Substitutions in a minibinder against a Bacillales anti-sigma factor antagonist

A leucine on a helix of the target, an anti-sigma factor antagonist from Bacillales, lies cradled by the first helix of a 68-residue minibinder. Beside it runs a largely nonpolar surface bordered by charged side chains. Every statement about binding here rests on a prediction of the interface, so structures and outcomes alike are computed rather than measured.

Target sequence: MEISSTTPTRIKVVLEGDLYVEEAAELRERLLRQLDKGIHTMDIEIGGLNYIDSSGLGVLIALHKRCTQKGGALTIKGVRGKIKELFELTRLNKVFDME

Starting binder sequence: SPGEEERIRREAREFVEKLLGFLPPDEKALLRFLEFLKEANKDSGKFPPEEVEKFLNASKEVVREILN

Modelled complex:
């Protein structure tokens, strides 16, 4: 997982590989710390993910709500392949802001 | 209506069968995923909560039938 600032209040997060329970917990902790630093807008690049489960998706939903509460947004980017099909099947493409 | 319930059960079976193409055939993990979807879709405000509940409860029953 790589995190980089694009503006003083916006970060880019690159996720790769598989996102299971342990990786989801790390993601949550690190991104909550970014919110504490004044970040309120997050671009989550998931094109490198092979797998994500309900733990990882739950973390992203929670962070989306927190960004929105702070007047920002969480946007999921790079959605393609099997993960795109899963999001469309489950209608998560209507729950998240996606590009 | 009885016709609508039958359609919902049929659609839930098709949905679960497609879902098994993306997720492992682990009953507990699938039930957690369906519960997550129920909460996420209800919280979005974009879908009638009664319809989300009915469809995803039917999907949980299908999971139990297929993997039991």
């Amino acid at each position: 997982m790589e995190i980089s600032s694009t503006t003083p209040t916006r970060i880019k997060v690159v996720l790769e590989g598989d996102l299971y329970v342990e990786e989801a917990a790390e993601l949550r902790e690190r991104l909550l710390r970014q919110l504490d630093k004044g970040i309120h807008t997050m671009d989550i690049e998931i094109g490198g993910l092979n797998y994500i489960d309900s733990s990882g998706l739950g973390v992203l939903i929670a962070l989306h709500k927190r960004c929105t509460q702070k007047g920002g947004a969480l946007t999921i980017k790079g959605v393609r392949g099997k993960i795109k099909e899963l999001f469309e099947l489950t209608r998560l493409n209507k729950v998240f802001d996606m590009e | 209506s009885p016709g609508e319930e039958e359609r919902i059960r049929r659609e839930a079976r098709e949905f679960v069968e497609k879902l098994l193409g993306f997720l492992p055939p682990d009953e507990k993990a699938l039930l957690r995923f369906l519960e997550f979807l129920k909460e996420a879709n209800k919280d979005s405000g974009k879908f009638p909560p009664e319809e989300v509940e009915k469809f995803l409860n039917a999907s949980k029953e299908v999971v139990r039938e297929i993997l039991n």

That leucine, target Leu89, meets binder Phe15, Lys18, Leu19 and Phe22. On the binder's second helix, Phe33, Phe36 and Leu37 cover target Ser54, Leu57, Gly58, Ile61, Thr90 and Leu92. Binder Lys46 and Phe47, in the following loop, reach target Arg91 and Lys94. Each design is made from and compared with the baseline, the best design so far.

K18V, in the first helix, gives a large predicted loss. Binder Lys18 rests against target Leu89, whereas the valine variant cannot be placed reliably on the target. A short, branched side chain may both lack the reach and suit the helix poorly.

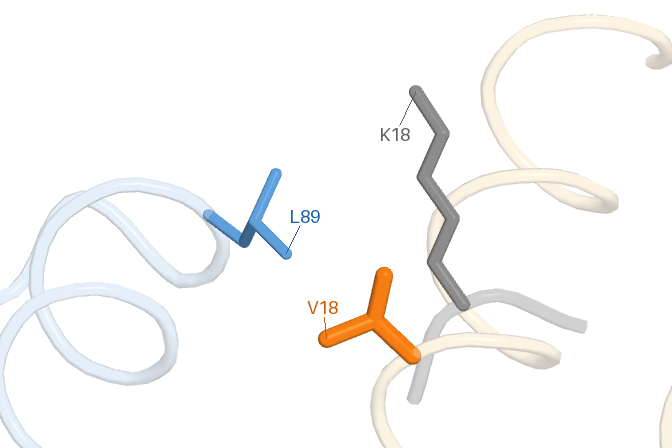
K18V beside target Leu89, with the old side chain gray, the new one orange and the target residue blue. The close-ups each come from a single predicted structure, whose polar contacts are dashed; only those that persist from model to model count as bonds in the text.

L19V+F22L underperforms in silico by a wide margin. Binder Val19 still meets target Leu89, but Leu22 gives up that contact while keeping target Lys82, Glu85 and Leu86. Smaller side chains probably cover this helix less fully, although the effects of the two cannot be separated.

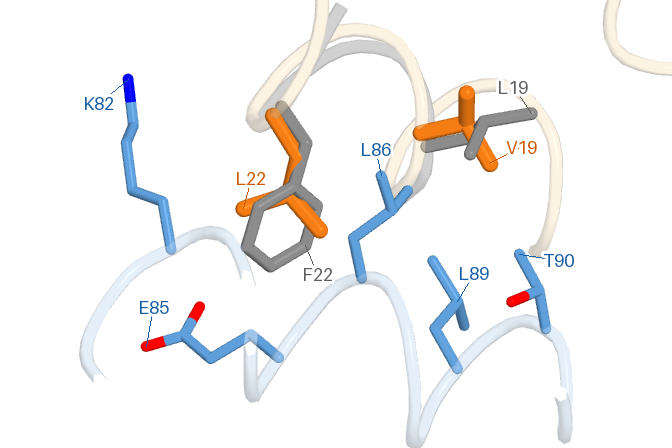
L19V+F22L with target Lys82, Glu85, Leu86, Leu89 and Thr90.

L23F, in the loop after the first helix, yields a predicted gain and becomes the baseline. Binder Leu23 only grazes target Tyr51, while Phe23 lies against Tyr51, Asp53 and Leu86. The broad ring appears to fill space that leucine leaves open.

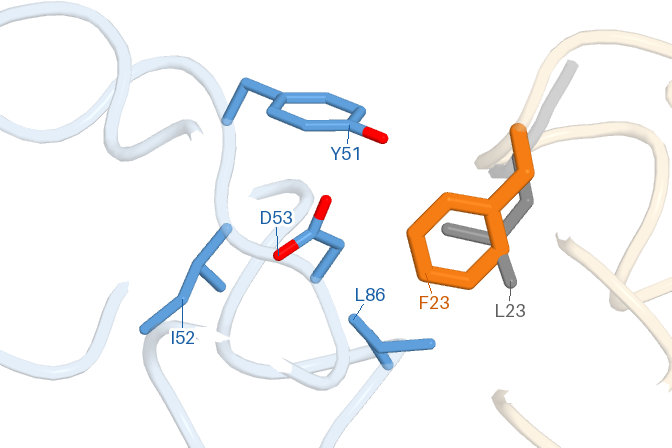
L23F with target Tyr51, Ile52, Asp53 and Leu86.

K46E outperforms the baseline in silico and is also carried forward. Binder Lys46 hydrogen-bonds to the backbone of target Lys94, whereas Glu46 leans on that residue and forms a salt bridge with target Arg91. A negative charge plausibly suits these positive neighbors better. Elsewhere, binder Asn41 gains a hydrogen bond to the backbone of target Thr90, and binder Asp43 loses its salt bridge with target Lys65.

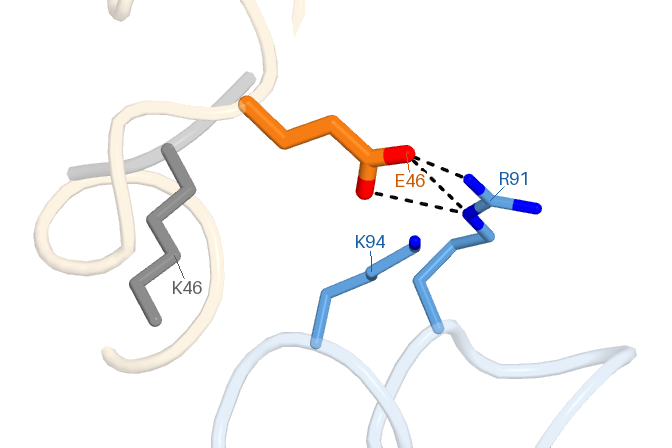
K46E with target Arg91 and Lys94.

N41L, in the second helix, leaves the prediction essentially unchanged and is not kept. Binder Leu41 trades the hydrogen bond to target Thr90 for packing against Arg91, and binder Phe47 settles onto target Arg91 and Lys94. The salt bridge from binder Glu46 disappears, so new packing may roughly offset lost polar contacts.

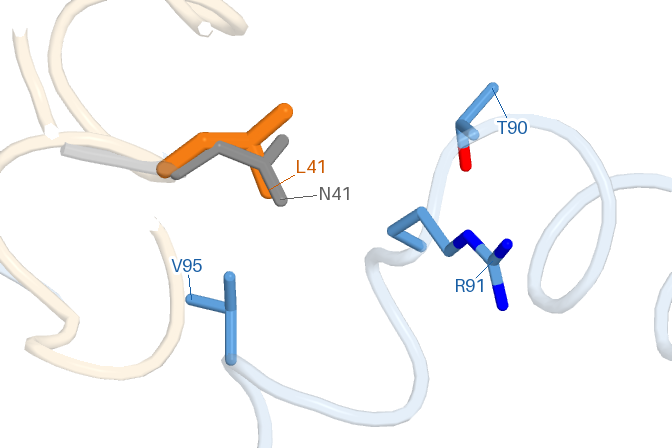
N41L with target Thr90, Arg91 and Val95.

With F23Y, the predicted loss is large. In the current baseline, binder Phe23 touches target Asp53, Ser54 and Leu86, but Tyr23 holds no stable contact and the binder shifts. The added hydroxyl may find neither room nor a hydrogen-bond partner where the ring sits.

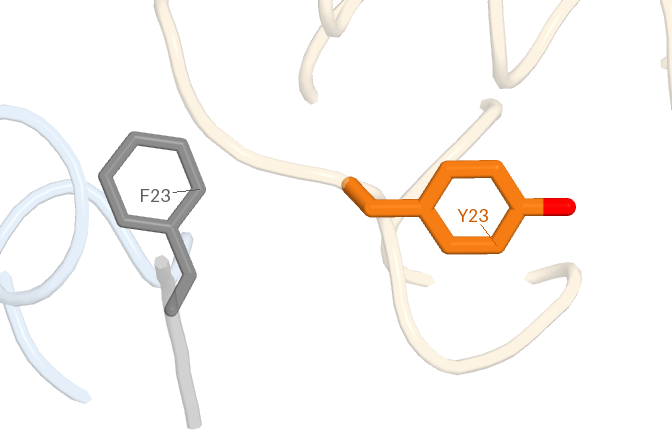
F23Y, with the old binder laid onto the new pose and no target residue near enough to draw.

F36I comes out about level in silico, and the baseline stands. Binder Phe36 now contacts target Ile61, and Ile36 reaches both Gly58 and Ile61. An aromatic ring therefore seems dispensable at this second-helix position.

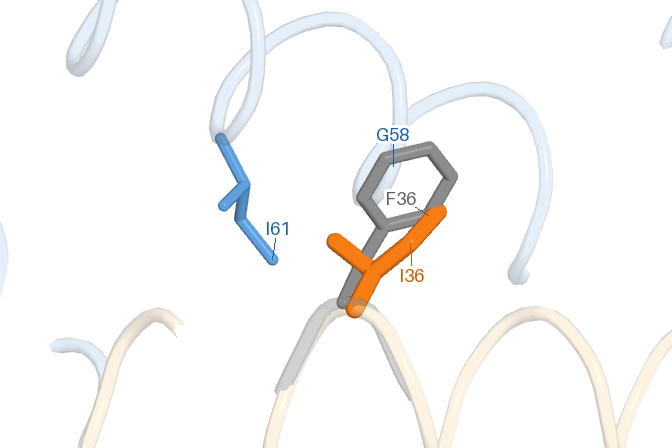
F36I with target Gly58 and Ile61.

E46L brings a large predicted loss. Binder Leu46 lies against target Lys94 and Val95 but cannot form the salt bridge with Arg91, and binder Asn41 loses its hydrogen bond to target Thr90. Nonpolar contact from this loop position appears to be a poor replacement for a complementary charge.

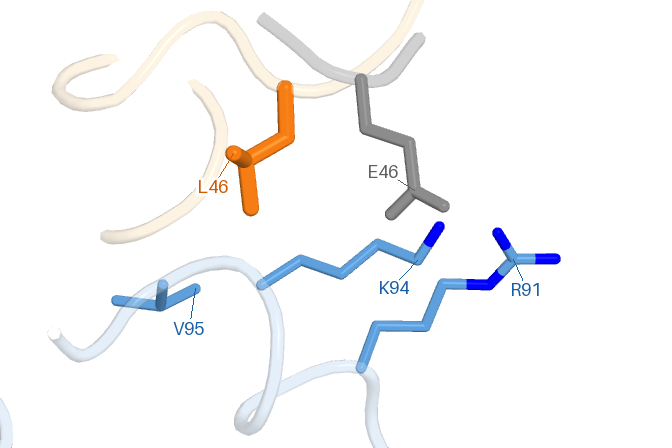
E46L with target Arg91, Lys94 and Val95.

F22L+A29I underperforms the baseline in silico. Binder Leu22 lacks both the packing on target Leu89 and the backbone hydrogen bond to target Tyr51 that Phe22 now makes. Binder Ile29, in the second helix, only brushes the target, as alanine does. Both designs containing F22L thus lose the same Leu89 contact, which suggests a role for the ring, though neither isolates it.

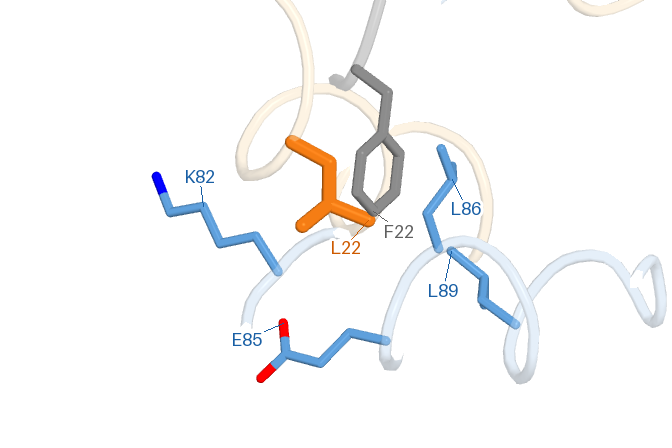
F22L with target Lys82, Glu85, Leu86 and Leu89.

L19E+E46D produces a large predicted loss, with no reliable binding arrangement. Binder Glu19 would bring a charge to target Leu89 in place of a leucine, and the shorter Asp46 might not reach target Arg91. Either or both could be responsible.

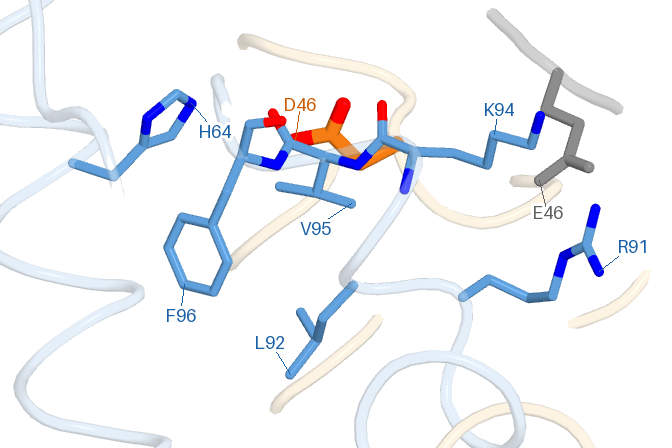
E46D, with the variant laid onto the earlier pose, near target His64, Arg91, Leu92, Lys94, Val95 and Phe96.

L19T+F33N underperforms severely in silico and has no well-defined position on the target. In the baseline, binder Leu19 meets target Leu89, and binder Phe33 spans target Ser54, Leu57 and Thr90. Smaller, polar replacements presumably strip hydrophobic packing from both helices at once.

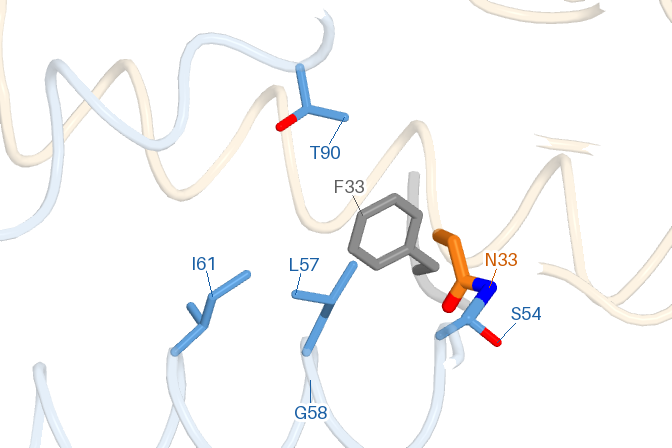
F33N with target Ser54, Leu57, Gly58, Ile61 and Thr90.

For S44E+F47W, the result is a large predicted loss. In the second helix, binder Glu44 exchanges serine's contact with target Val95 for a hydrogen bond to His64. Binder Trp47 presses on target Arg91, which Phe47 only skims, while binder Asn41 loses its bond to target Thr90. These contacts do not readily explain the size of the loss.

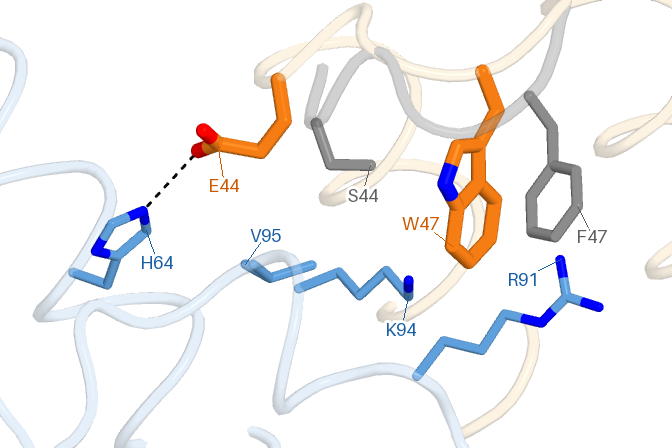
S44E+F47W with target His64, Arg91, Lys94 and Val95.

F15Y+L19I substantially underperforms in silico. Both new side chains still touch target Leu89, and the hydrogen bond from binder Asn41 is again lost. The contacts explain little here, though an added hydroxyl or altered branching could disturb the fit of the first helix.

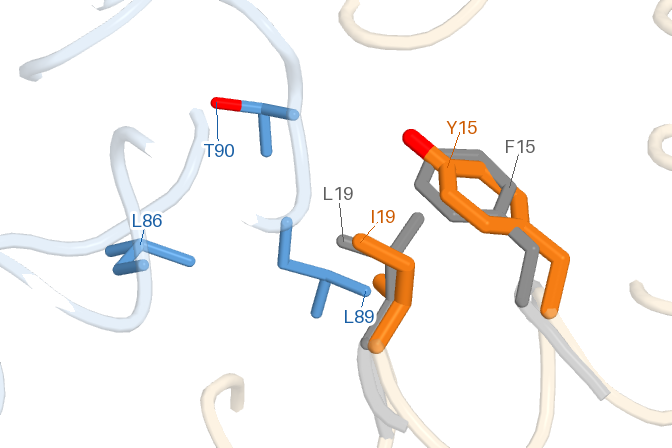
F15Y+L19I with target Leu86, Leu89 and Thr90.

F23R+N41W gives a predicted loss. Binder Arg23 leaves the phenylalanine's site for a salt bridge with target Asp18 and a backbone hydrogen bond to target Tyr20. Binder Trp41 keeps the bond to target Thr90 and adds packing there and on Arg91. The binder shifts, separating its Phe22 from target Leu89 and its Phe33 from target Ser54, so the new contacts seem to come at the expense of central ones.

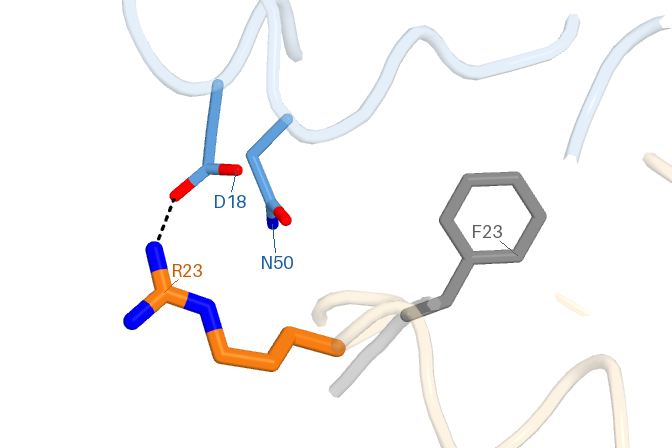
F23R with target Asp18 and Asn50, the old binder laid onto the new pose.

F22D causes a large predicted loss and leaves the binder's placement uncertain. Aspartate probably cannot replace a ring that spans target Lys82, Glu85, Leu86 and Leu89, and Glu85 may repel it.

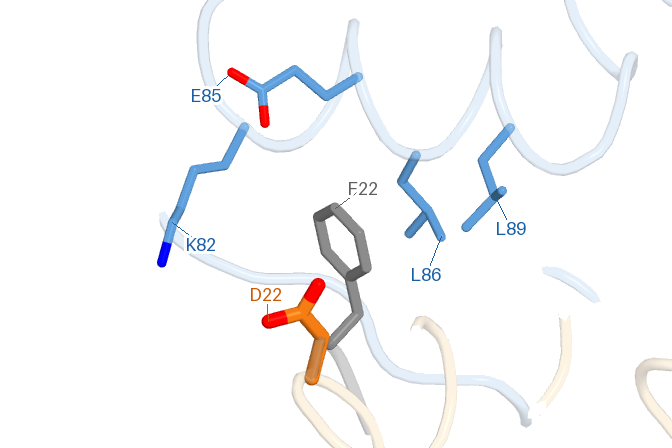
F22D, with the variant laid onto the earlier pose, near target Lys82, Glu85, Leu86 and Leu89.

F36M+N41L outperforms the baseline in silico and is kept. Binder Met36 contacts target Gly58 as well as Ile61, and binder Leu41 rests on target Arg91. As with N41L alone, binder Phe47 gains packing and Glu46 loses its salt bridge. Because N41L alone is neutral, the gain appears to require methionine, by itself or together with Leu41. Its flexibility may allow a closer fit, but Ile36 reaches the same target residues without a gain, so contacts alone do not settle the reason.

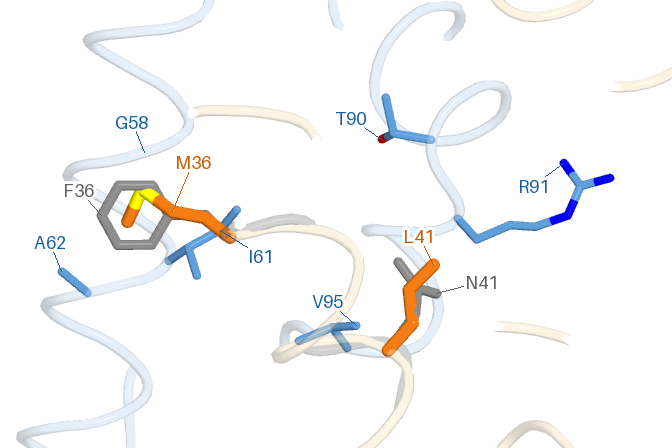
F36M+N41L with target Gly58, Ile61, Ala62, Thr90, Arg91 and Val95.

The best design overall is L23F+F36M+N41L+K46E, which shows a large predicted gain over the start and has a confidently modeled interface.

Final binder sequence: SPGEEERIRREAREFVEKLLGFFPPDEKALLRFLEMLKEALKDSGEFPPEEVEKFLNASKEVVREILN

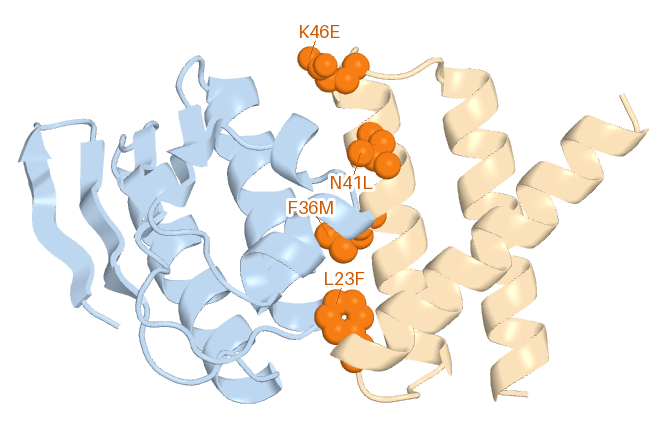
The whole final complex, with the target pale blue, the binder pale orange and the side chains that differ from the start as orange spheres.

The predictions favor a binder that encloses target Leu89 with Phe15, Lys18, Leu19 and Phe22, and sets Phe23 against target Asp53, Ser54 and Leu86. On the binder's second helix they favor nonpolar side chains: Phe33, the untested Leu37, and a flexible Met36 combined with Leu41. Near target Arg91 and Lys94, glutamate is preferred to lysine or leucine at binder position 46, although its salt bridge is absent from the final model, where binder Phe47 covers both residues. The predictions disfavor valine at binder position 18, aspartate at 22 and tyrosine at 23. On the less direct evidence of paired substitutions, they also disfavor shrinking, reshaping or adding polarity to the central hydrophobic side chains, and combining Glu44 with Trp47.